The target was a DUF1433 domain-containing protein from Staphylococcus epidermidis.

Target sequence: MKRKSQKQNIMMNKKKITLFLKYNMKDFRGIKFTEHKRNQMGNFVFKGYVNDDKNKNFTATAYHDDDYQFEGTIGWSEGLSELEKVDLKSVSEIKKEEKNKKDEN

Starting minibinder, 80 residues: MESFEERVDRRFRELIEKAKKKAEDLEALLAIREDMKKLAKELLEEAESEEEIKIVEVKARRYQRRLLFLILENLWNNDN

A model of the two together, with the target as the first chain:
């Protein structure tokens, strides 16, 4: 795998994780990624935190097989769970809603 | 007396506290994950309304996410 395509893949997954957390958390003000590495199956795993609060942290595994939706492959601390909205949306649902909203305007 | 929602929270929290105590034991965490799935099924069978069903579904998802975090932390710490 070329270094360029791996870097692009990392950036794409960070954007999807960010989109997922942005829309599913109350009071989302920002995100920082602290680490990433490949697991033994070759998938990237990402760690970070939300709202400049290291107690609002998460760990996410990027699976190609689920088209990087993260709904079932991201876990988060009790601190971050306090920000959860009642009904969580997948990355696909969020992107579809953003497209529909853009088309109406 | 404990409401249905309070009982749902209590039973899931008991599993999360057990998982926290066993955070370094992946096999135990996976067993607790299966216990949590079974608990969700039991609570759905006990639910007497659509509101109570929604409570179980929402709470189960949230606690399953909490357990997933513990599992992912274990895997991160033990990954070579």
């Amino acid at each position: 795998m070329k270094r360029k395509s791996q870097k692009q893949n990392i950036m794409m997954n960070k954007k999807k994780i960010t989109l997922f957390l942005k829309y599913n958390m109350k009071d989302f003000r920002g995100i920082k990624f602290t680490e990433h590495k490949r697991n033994q199956m070759g998938n990237f795993v990402f760690k970070g935190y939300v709202n400049d609060d290291k107690n609002k942290n998460f760990t996410a595994t990027a699976y190609h097989d689920d088209d990087y939706q993260f709904e079932g492959t991201i876990g988060w601390s009790e601190g971050l769970s306090e920000l959860e909205k009642v009904d969580l949306k997948s990355v696909s649902e969020i992107k579809k809603e953003e497209k529909n909203k853009k088309d109406e305007n | 007396m404990e409401s249905f929602e309070e009982r749902v929270d209590r039973r899931f929290r008991e599993l999360i506290e057990k998982a926290k105590k066993k955070a370094e034991d992946l096999e135990a965490l996976l067993a607790i994950r299966e216990d949590m799935k079974k608990l969700a099924k039991e609570l759905l069978e006990e639910a007497e309304s659509e509101e109570e069903i929604k409570i179980v579904e929402v709470k189960a998802r949230r606690y399953q996410r909490r357990l997933l975090f513990l599992i992912l932390e274990n895997l991160w710490n033990n990954d070579n």

All structures and binding effects described here were predicted by a model, and none was measured in an experiment.

The first trial swapped D79→L in the binder's C-terminal loop, and it ranked about the same as the starting design. Leucine lay against target K37 and N39 just as aspartate had, although binder W76 lost its backbone hydrogen bond to target K37. The charge at 79 therefore seemed dispensable here. The starting design remained the parent sequence, the running best on which each new trial was built.

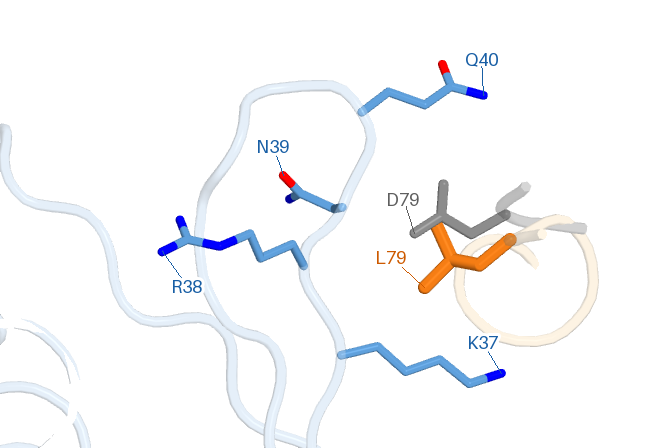
D79→L beside target K37, R38, N39 and Q40, with the old side chain in gray, the new one in orange and target residues in blue. In every panel, a dashed line is a polar contact in that particular model; the discussion ignores those that don't recur across predictions.

Trial 2 combined L68→E, F69→Y and E73→D on the binder's third helix and ranked far worse. In the parent sequence, L68 rested on target T73, I74 and G75, while F69 spanned target F58, T59 and G75 through S77. Binder E73 formed a salt bridge with target K47 and a hydrogen bond with target T59. The variant could not be placed reliably, so its contacts were unknown. Burying a charge at 68 and shortening the acid at 73 were both plausible costs.

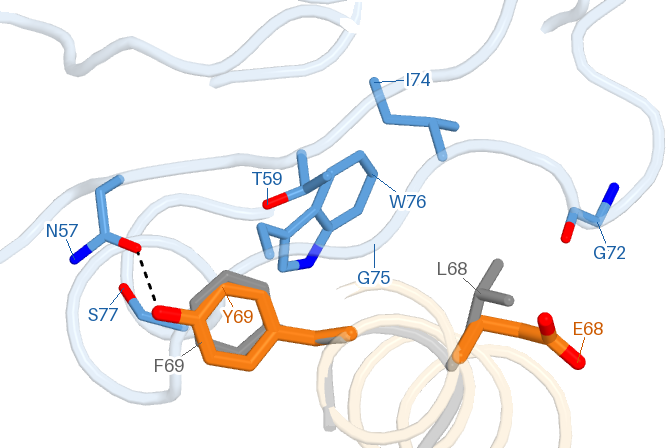
F69→Y and L68→E with target N57, T59, G72 and I74 through S77.

With L68→A and F69→N, the binder in trial 3 was far less likely to bind, by the model. No dependable pose emerged. Both swaps took nonpolar bulk away from the target's strands, which suggested that this patch needed covering, though their separate effects could not be told apart.

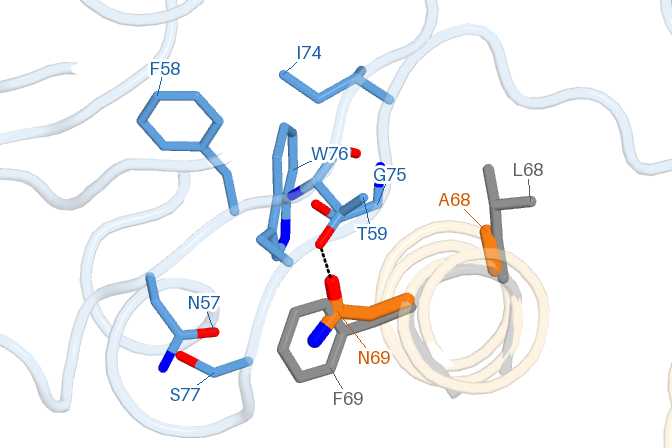
F69→N and L68→A with target N57 through T59 and I74 through S77.

Trial 4 made R61→F and R62→Y, earlier on the same helix, and was predicted to destabilize the complex. Binder R61 had paired with target D87 and hydrogen-bonded to the backbone of target V86, and binder R62 had done likewise with target E84 and K85. The new arrangement was uncertain, but neutral rings could not have supplied either salt bridge to this acidic loop.

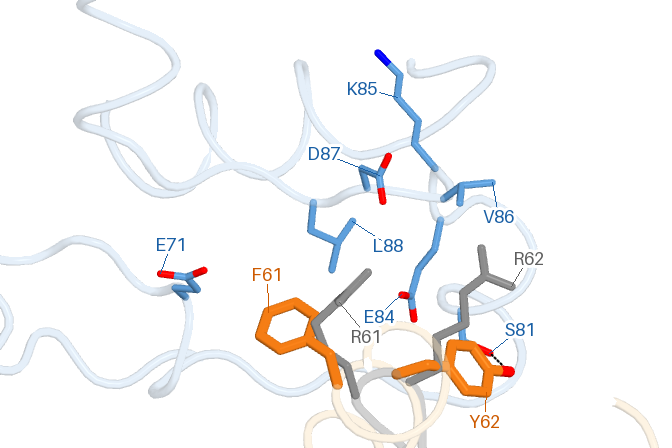
R61→F and R62→Y with target E71, S81 and E84 through L88.

K20→F, E73→L and D79→E came together in trial 5, which ranked far worse and gave no trustworthy pose. Binder K20, on the first helix, had only grazed target E78, and position 79 had already tolerated leucine. That made the loss of binder E73's bonds to target K47 and T59 the likeliest cause, though this trial did not isolate it.

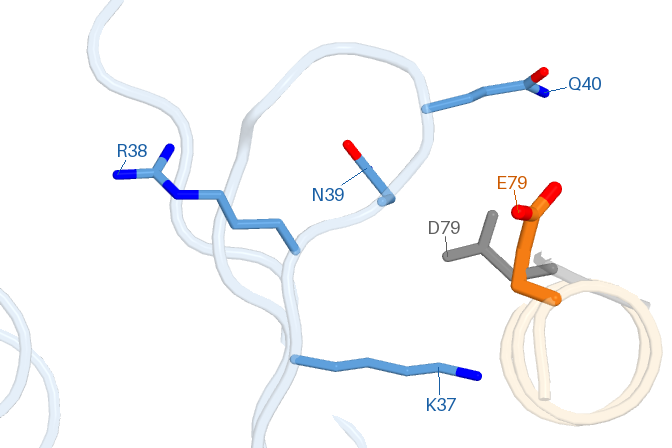
D79→E, overlaid on the parent sequence's pose, with target K37 through Q40.

Trial 6, F69→W with E73→Q, ranked worse, and the model did not settle on a placement. The larger ring may have fitted poorly where phenylalanine lay across target T59 and G75. Glutamine could in principle still have made hydrogen bonds, but it had no charge to offer target K47.

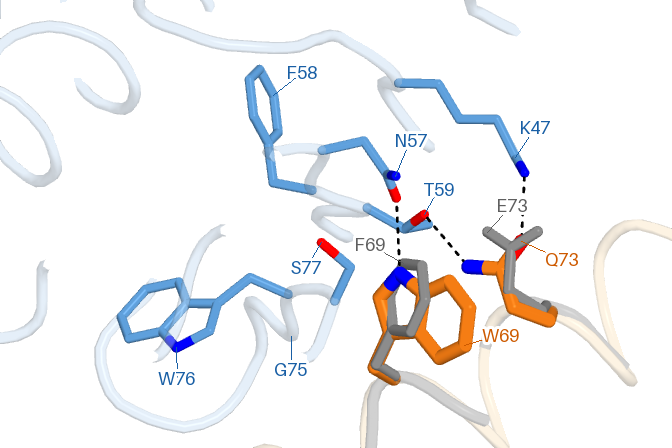
F69→W and E73→Q with target K47, N57 through T59 and G75 through S77.

In trial 7, K20→T and R65→Q left the design less likely to bind, by the model. Binder R65, in the middle of the third helix, had hydrogen-bonded to the backbone of target E71 and I74 while lying along target G75 and W76. Glutamine may have been too short to do both jobs, but with a second swap present and no reliable structure, that remained a guess.

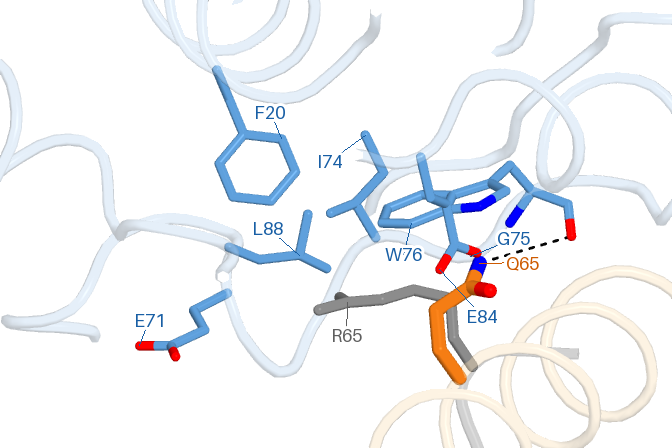
R65→Q with target F20, E71, I74 through W76, E84 and L88.

The model predicted that V58→M and W76→T, in trial 8, would strongly destabilize the complex. Binder V58 had merely brushed target V86, whereas binder W76, near the end of the third helix, covered target E35, H36, K37, V45 and K47. The variant's pose was unresolved, but threonine was probably much too small to replace an indole over so broad a surface.

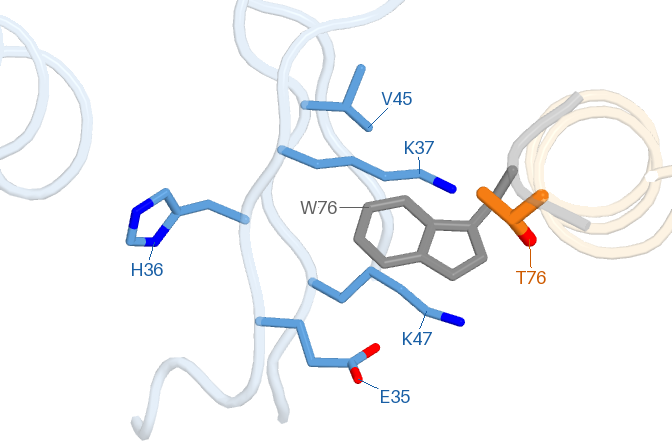
W76→T, overlaid on the parent sequence's pose, with target E35, H36, K37, V45 and K47.

Trial 9 made the single swap R65→F and ranked far worse, with no convincing placement. Phenylalanine had no side-chain donor to replace arginine's hydrogen bonds to the backbone of target E71 and I74, and in this sequence its ring apparently did not make up for them.

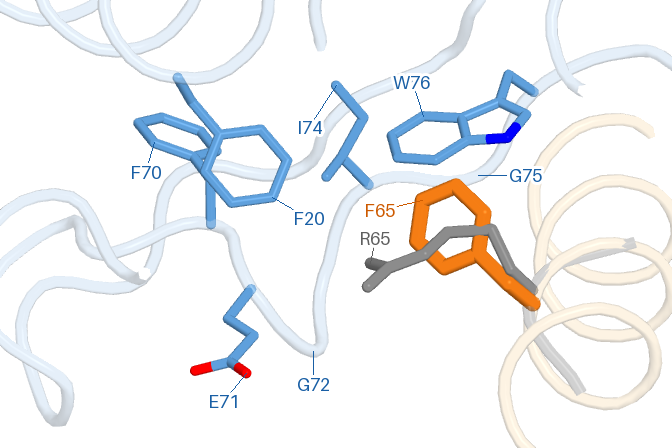
R65→F, overlaid on the parent sequence's pose, with target residues including F20, E71, I74 and W76.

F69→R, alone in trial 10, made binding far less likely, by the model. The bound geometry was again uncertain. A flexible, charged side chain was presumably a poor substitute for a flat ring over target G75 and its neighbors, where glycine's lack of a side chain would allow close packing against the strand.

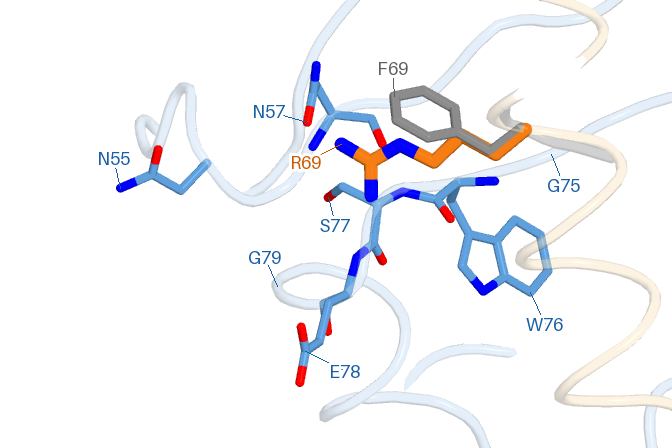
F69→R, overlaid on the parent sequence's pose, with target N55, N57 and G75 through G79.

Trial 11 combined Q64→R, R65→Y and L68→M and was predicted to stabilize the complex. Binder Y65 gave up arginine's hydrogen bonds but nestled against target F20, I74, W76 and L88, and its backbone hydrogen-bonded to that of target W76. Binder M68 kept leucine's contacts with target I74 and G75, though not T73. Position 64, previously without a steady partner, now just reached target E71. Elsewhere, binder R61 gained packing and a backbone hydrogen bond at target L88, and binder R66 met target S81.

Since phenylalanine at 65 had fared so badly, an aromatic ring alone could not explain the gain. Tyrosine's hydroxyl, the accompanying swaps or both may have made the difference. All three swaps were carried into the new parent sequence.

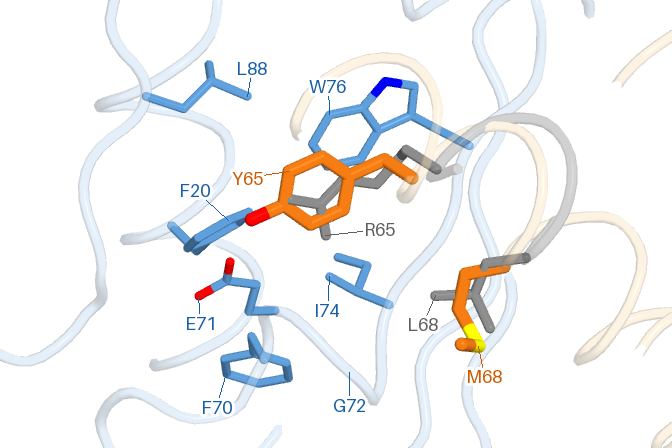
R65→Y and L68→M with target residues including F20, E71, I74, W76 and L88.

I16→L, on the binder's first helix, ranked better in trial 12 and was kept. Neither residue made steady contact with the target, and binder R66 lost its touch on target S81, so the contacts did not explain the result. A subtle change in packing between the binder's helices was one possibility.

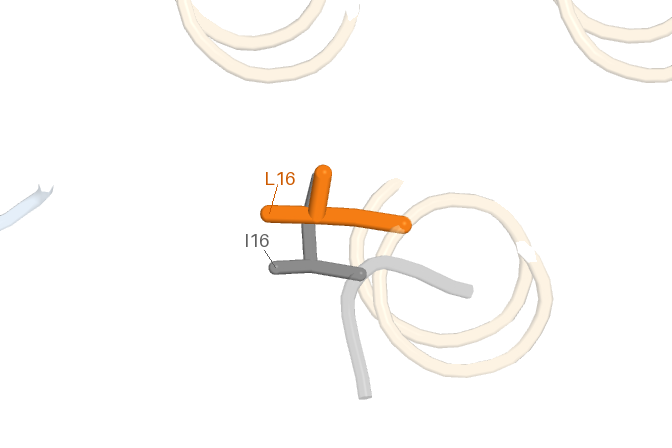
I16→L in the binder, with no target residue near enough to be drawn.

Trial 13 introduced R61→Q and E73→R, and it ranked far worse than the updated parent sequence. No clear pose was found. Glutamine may have fallen short of target L88, which arginine had reached, while the swap at 73 put a positive charge where an acid had paired with target K47. Either could have contributed.

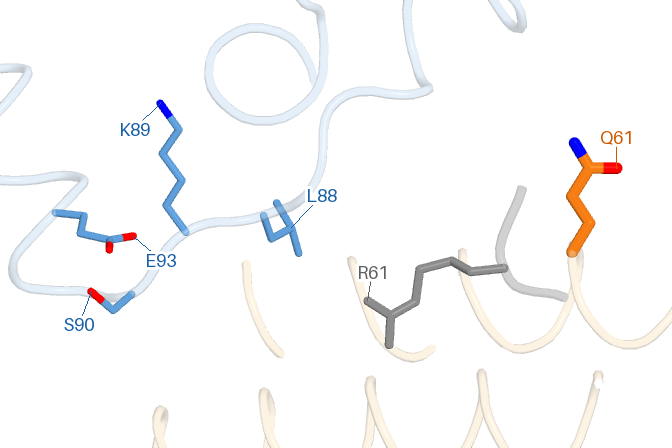
R61→Q with target L88, K89, S90 and E93.

A large destabilization was predicted for trial 14, R62→E with E73→L. Binder R62 had packed against target E84 and V86, formed a salt bridge with that glutamate, and hydrogen-bonded to the backbone of target K85 and V86. The variant could not be positioned with confidence, perhaps because it had given up charge pairs with both target E84 and target K47.

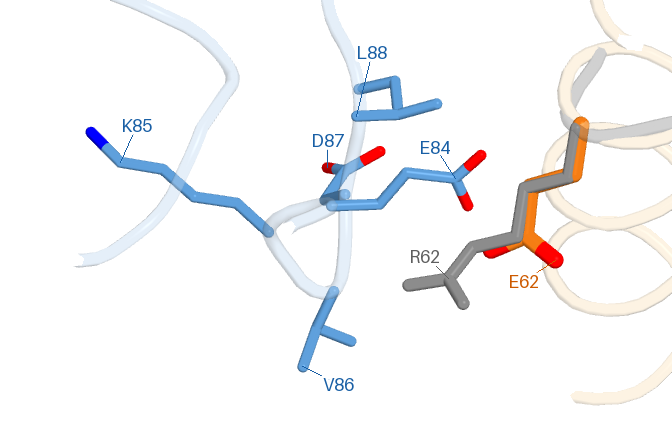
R62→E, overlaid on the parent sequence's pose, with target E84 through L88.

Trial 15 brought in L72→Q, W76→Y and D79→H, and it ranked worse. Binder Q72 stayed on target T59 and added a hydrogen bond to target T61, but lost leucine's contact with target I74. Binder Y76 hydrogen-bonded to target E35 and kept most of tryptophan's footprint, apart from target H36. Binder H79 only leaned on target K37, whereas aspartate in this parent sequence had touched target N39 and hydrogen-bonded to target K37 and Q40.

Farther away, binder R61 and R62 rearranged their hydrogen bonds to the target's loop, and binder Y65 came off target F20. The new polar contacts apparently did not repay what was lost, though no single swap could be blamed.

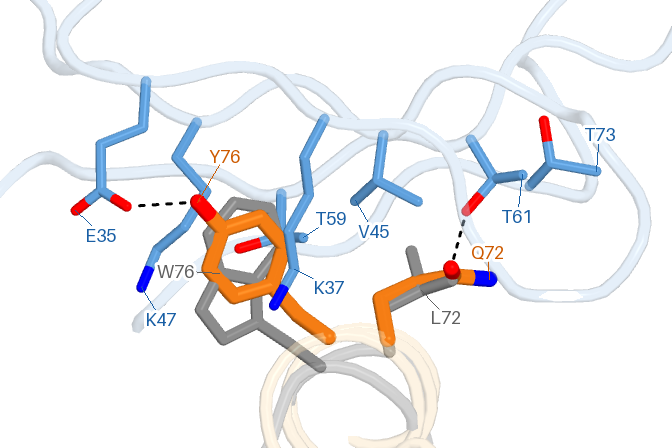
W76→Y and L72→Q with target E35, K37, V45, K47, T59, T61 and T73.

With L72→I alone, trial 16 was less likely to bind, by the model. Isoleucine touched target T59 and I74 as leucine had. Binder R64 even gained a salt bridge with target E71, binder Y65 reached the same residue, and binder F69 reached target N57. These contacts did not account for the drop; a β-branched side chain may simply have suited the helix less well.

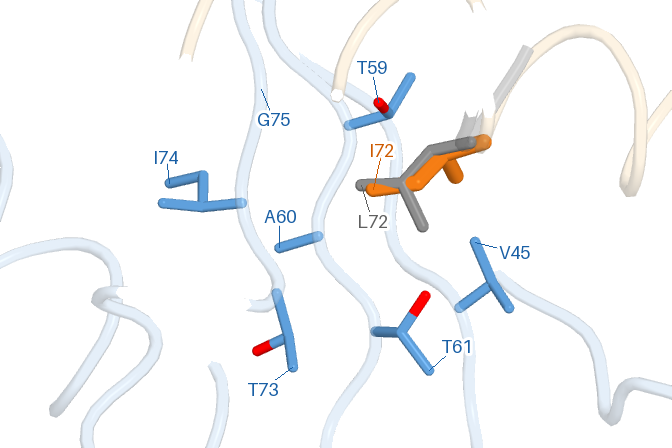
L72→I with target V45, T59 through T61 and T73 through G75.

At the same position, L72→R ranked far worse in trial 17 and yielded no reliable structure. Leucine's place against target T59 and I74 probably offered too little room or too little water for a long, charged side chain.

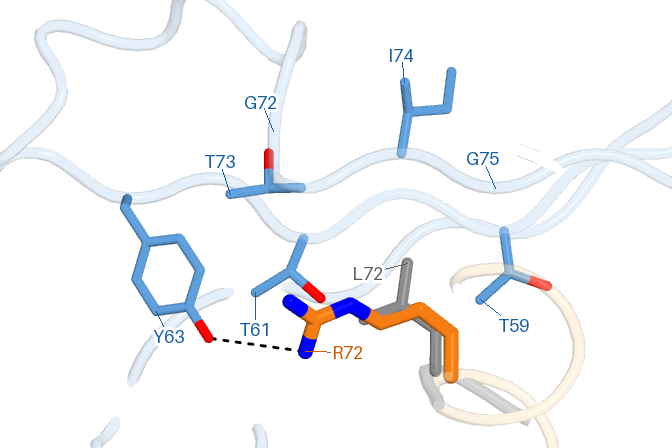
L72→R with target T59, T61, Y63 and G72 through G75.

Trial 18 made R62→E by itself, and the swap was predicted to destabilize the complex severely. Although its pose was undetermined, glutamate would be expected to repel target E84 and could not donate arginine's hydrogen bonds to the loop backbone. This reversal was thus enough for a large loss without the swap at 73 that accompanied it in trial 14.

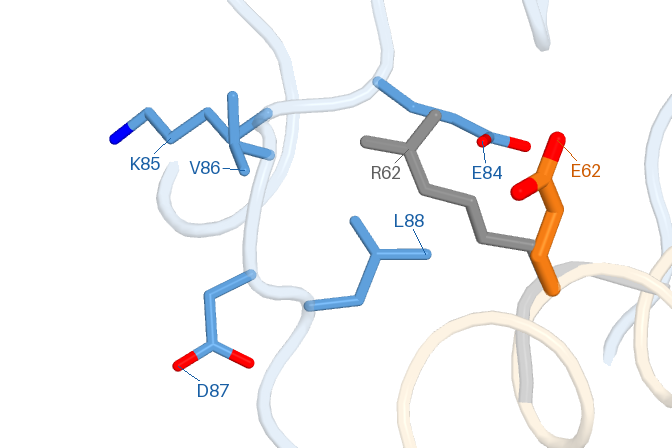
The single swap R62→E, overlaid on the parent sequence's pose, with target E84, K85, V86, D87 and L88.

Trial 19 paired R66→M with N74→A, both on the third helix, and ranked far better. Binder M66 lay against target E78 and S81, where arginine had touched only E78, and binder R13 on the first helix now formed a salt bridge with that glutamate. Binder R61 exchanged its hydrogen bond to the backbone of target L88 for one to target K85 and paired with target E84. Binder Y65 lost contact with target F20, and binder E73 lost its hydrogen bond to target T59.

Position 74 had no steady target contact before or after. Methionine may have improved the packing while leaving target E78 free for binder R13, and alanine may have steadied the helix, but the trial did not separate the two. Both swaps were kept.

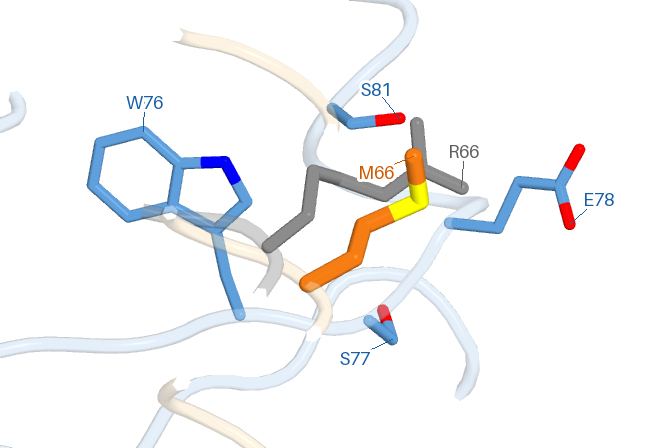
R66→M with target W76, S77, E78 and S81.

That design was the best overall. It carried I16→L, Q64→R, R65→Y, R66→M, L68→M and N74→A, ranked far better than the start, and had a confidently predicted interface.

Final sequence: MESFEERVDRRFRELLEKAKKKAEDLEALLAIREDMKKLAKELLEEAESEEEIKIVEVKARRYRYMLMFLILEALWNNDN

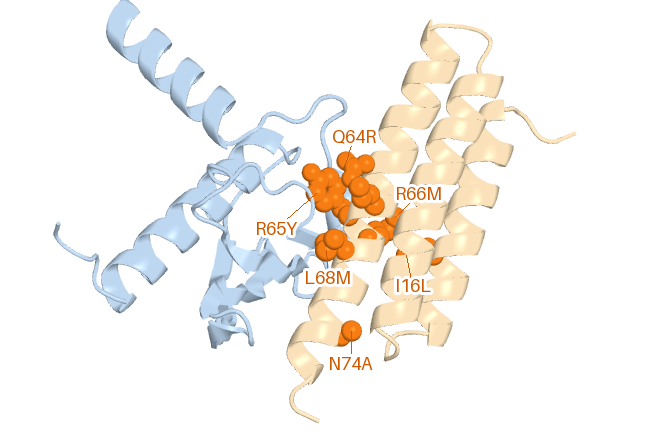
The whole final complex, with the target in pale blue, the binder in pale orange and side chains that differ from the start as orange spheres.

Taken together, the predictions favored a helix that laid uncharged side chains across the target's strands, with charge pairs on either side. At the center they favored binder F69 over target T59 and G75, and binder L72 against target T59 and I74. Arginine at either position was very costly, and even isoleucine at 72 ranked worse. Binder Y65, M66 and M68 extended this surface, though each arrived with other swaps, and phenylalanine alone at 65 was strongly disfavored. Binder W76 covered the patch around target K37 and V45, and both variants that included a smaller residue there fell back.

Around that center, the model preferred positive residues facing the target's acidic loop at E84 and D87: binder R61, R62 and the untested K54. An acid at 62 was the clearest thing to avoid there, even though R62 ended up near the like charge of target K26. Glutamate was favored at binder 73, opposite target K47, although it was never changed alone, and binder R13 supplied a partner for target E78. Position 79 appeared more forgiving. Away from the interface, the predictions favored leucine over isoleucine at 16, suggesting that the binder's own packing also deserved attention.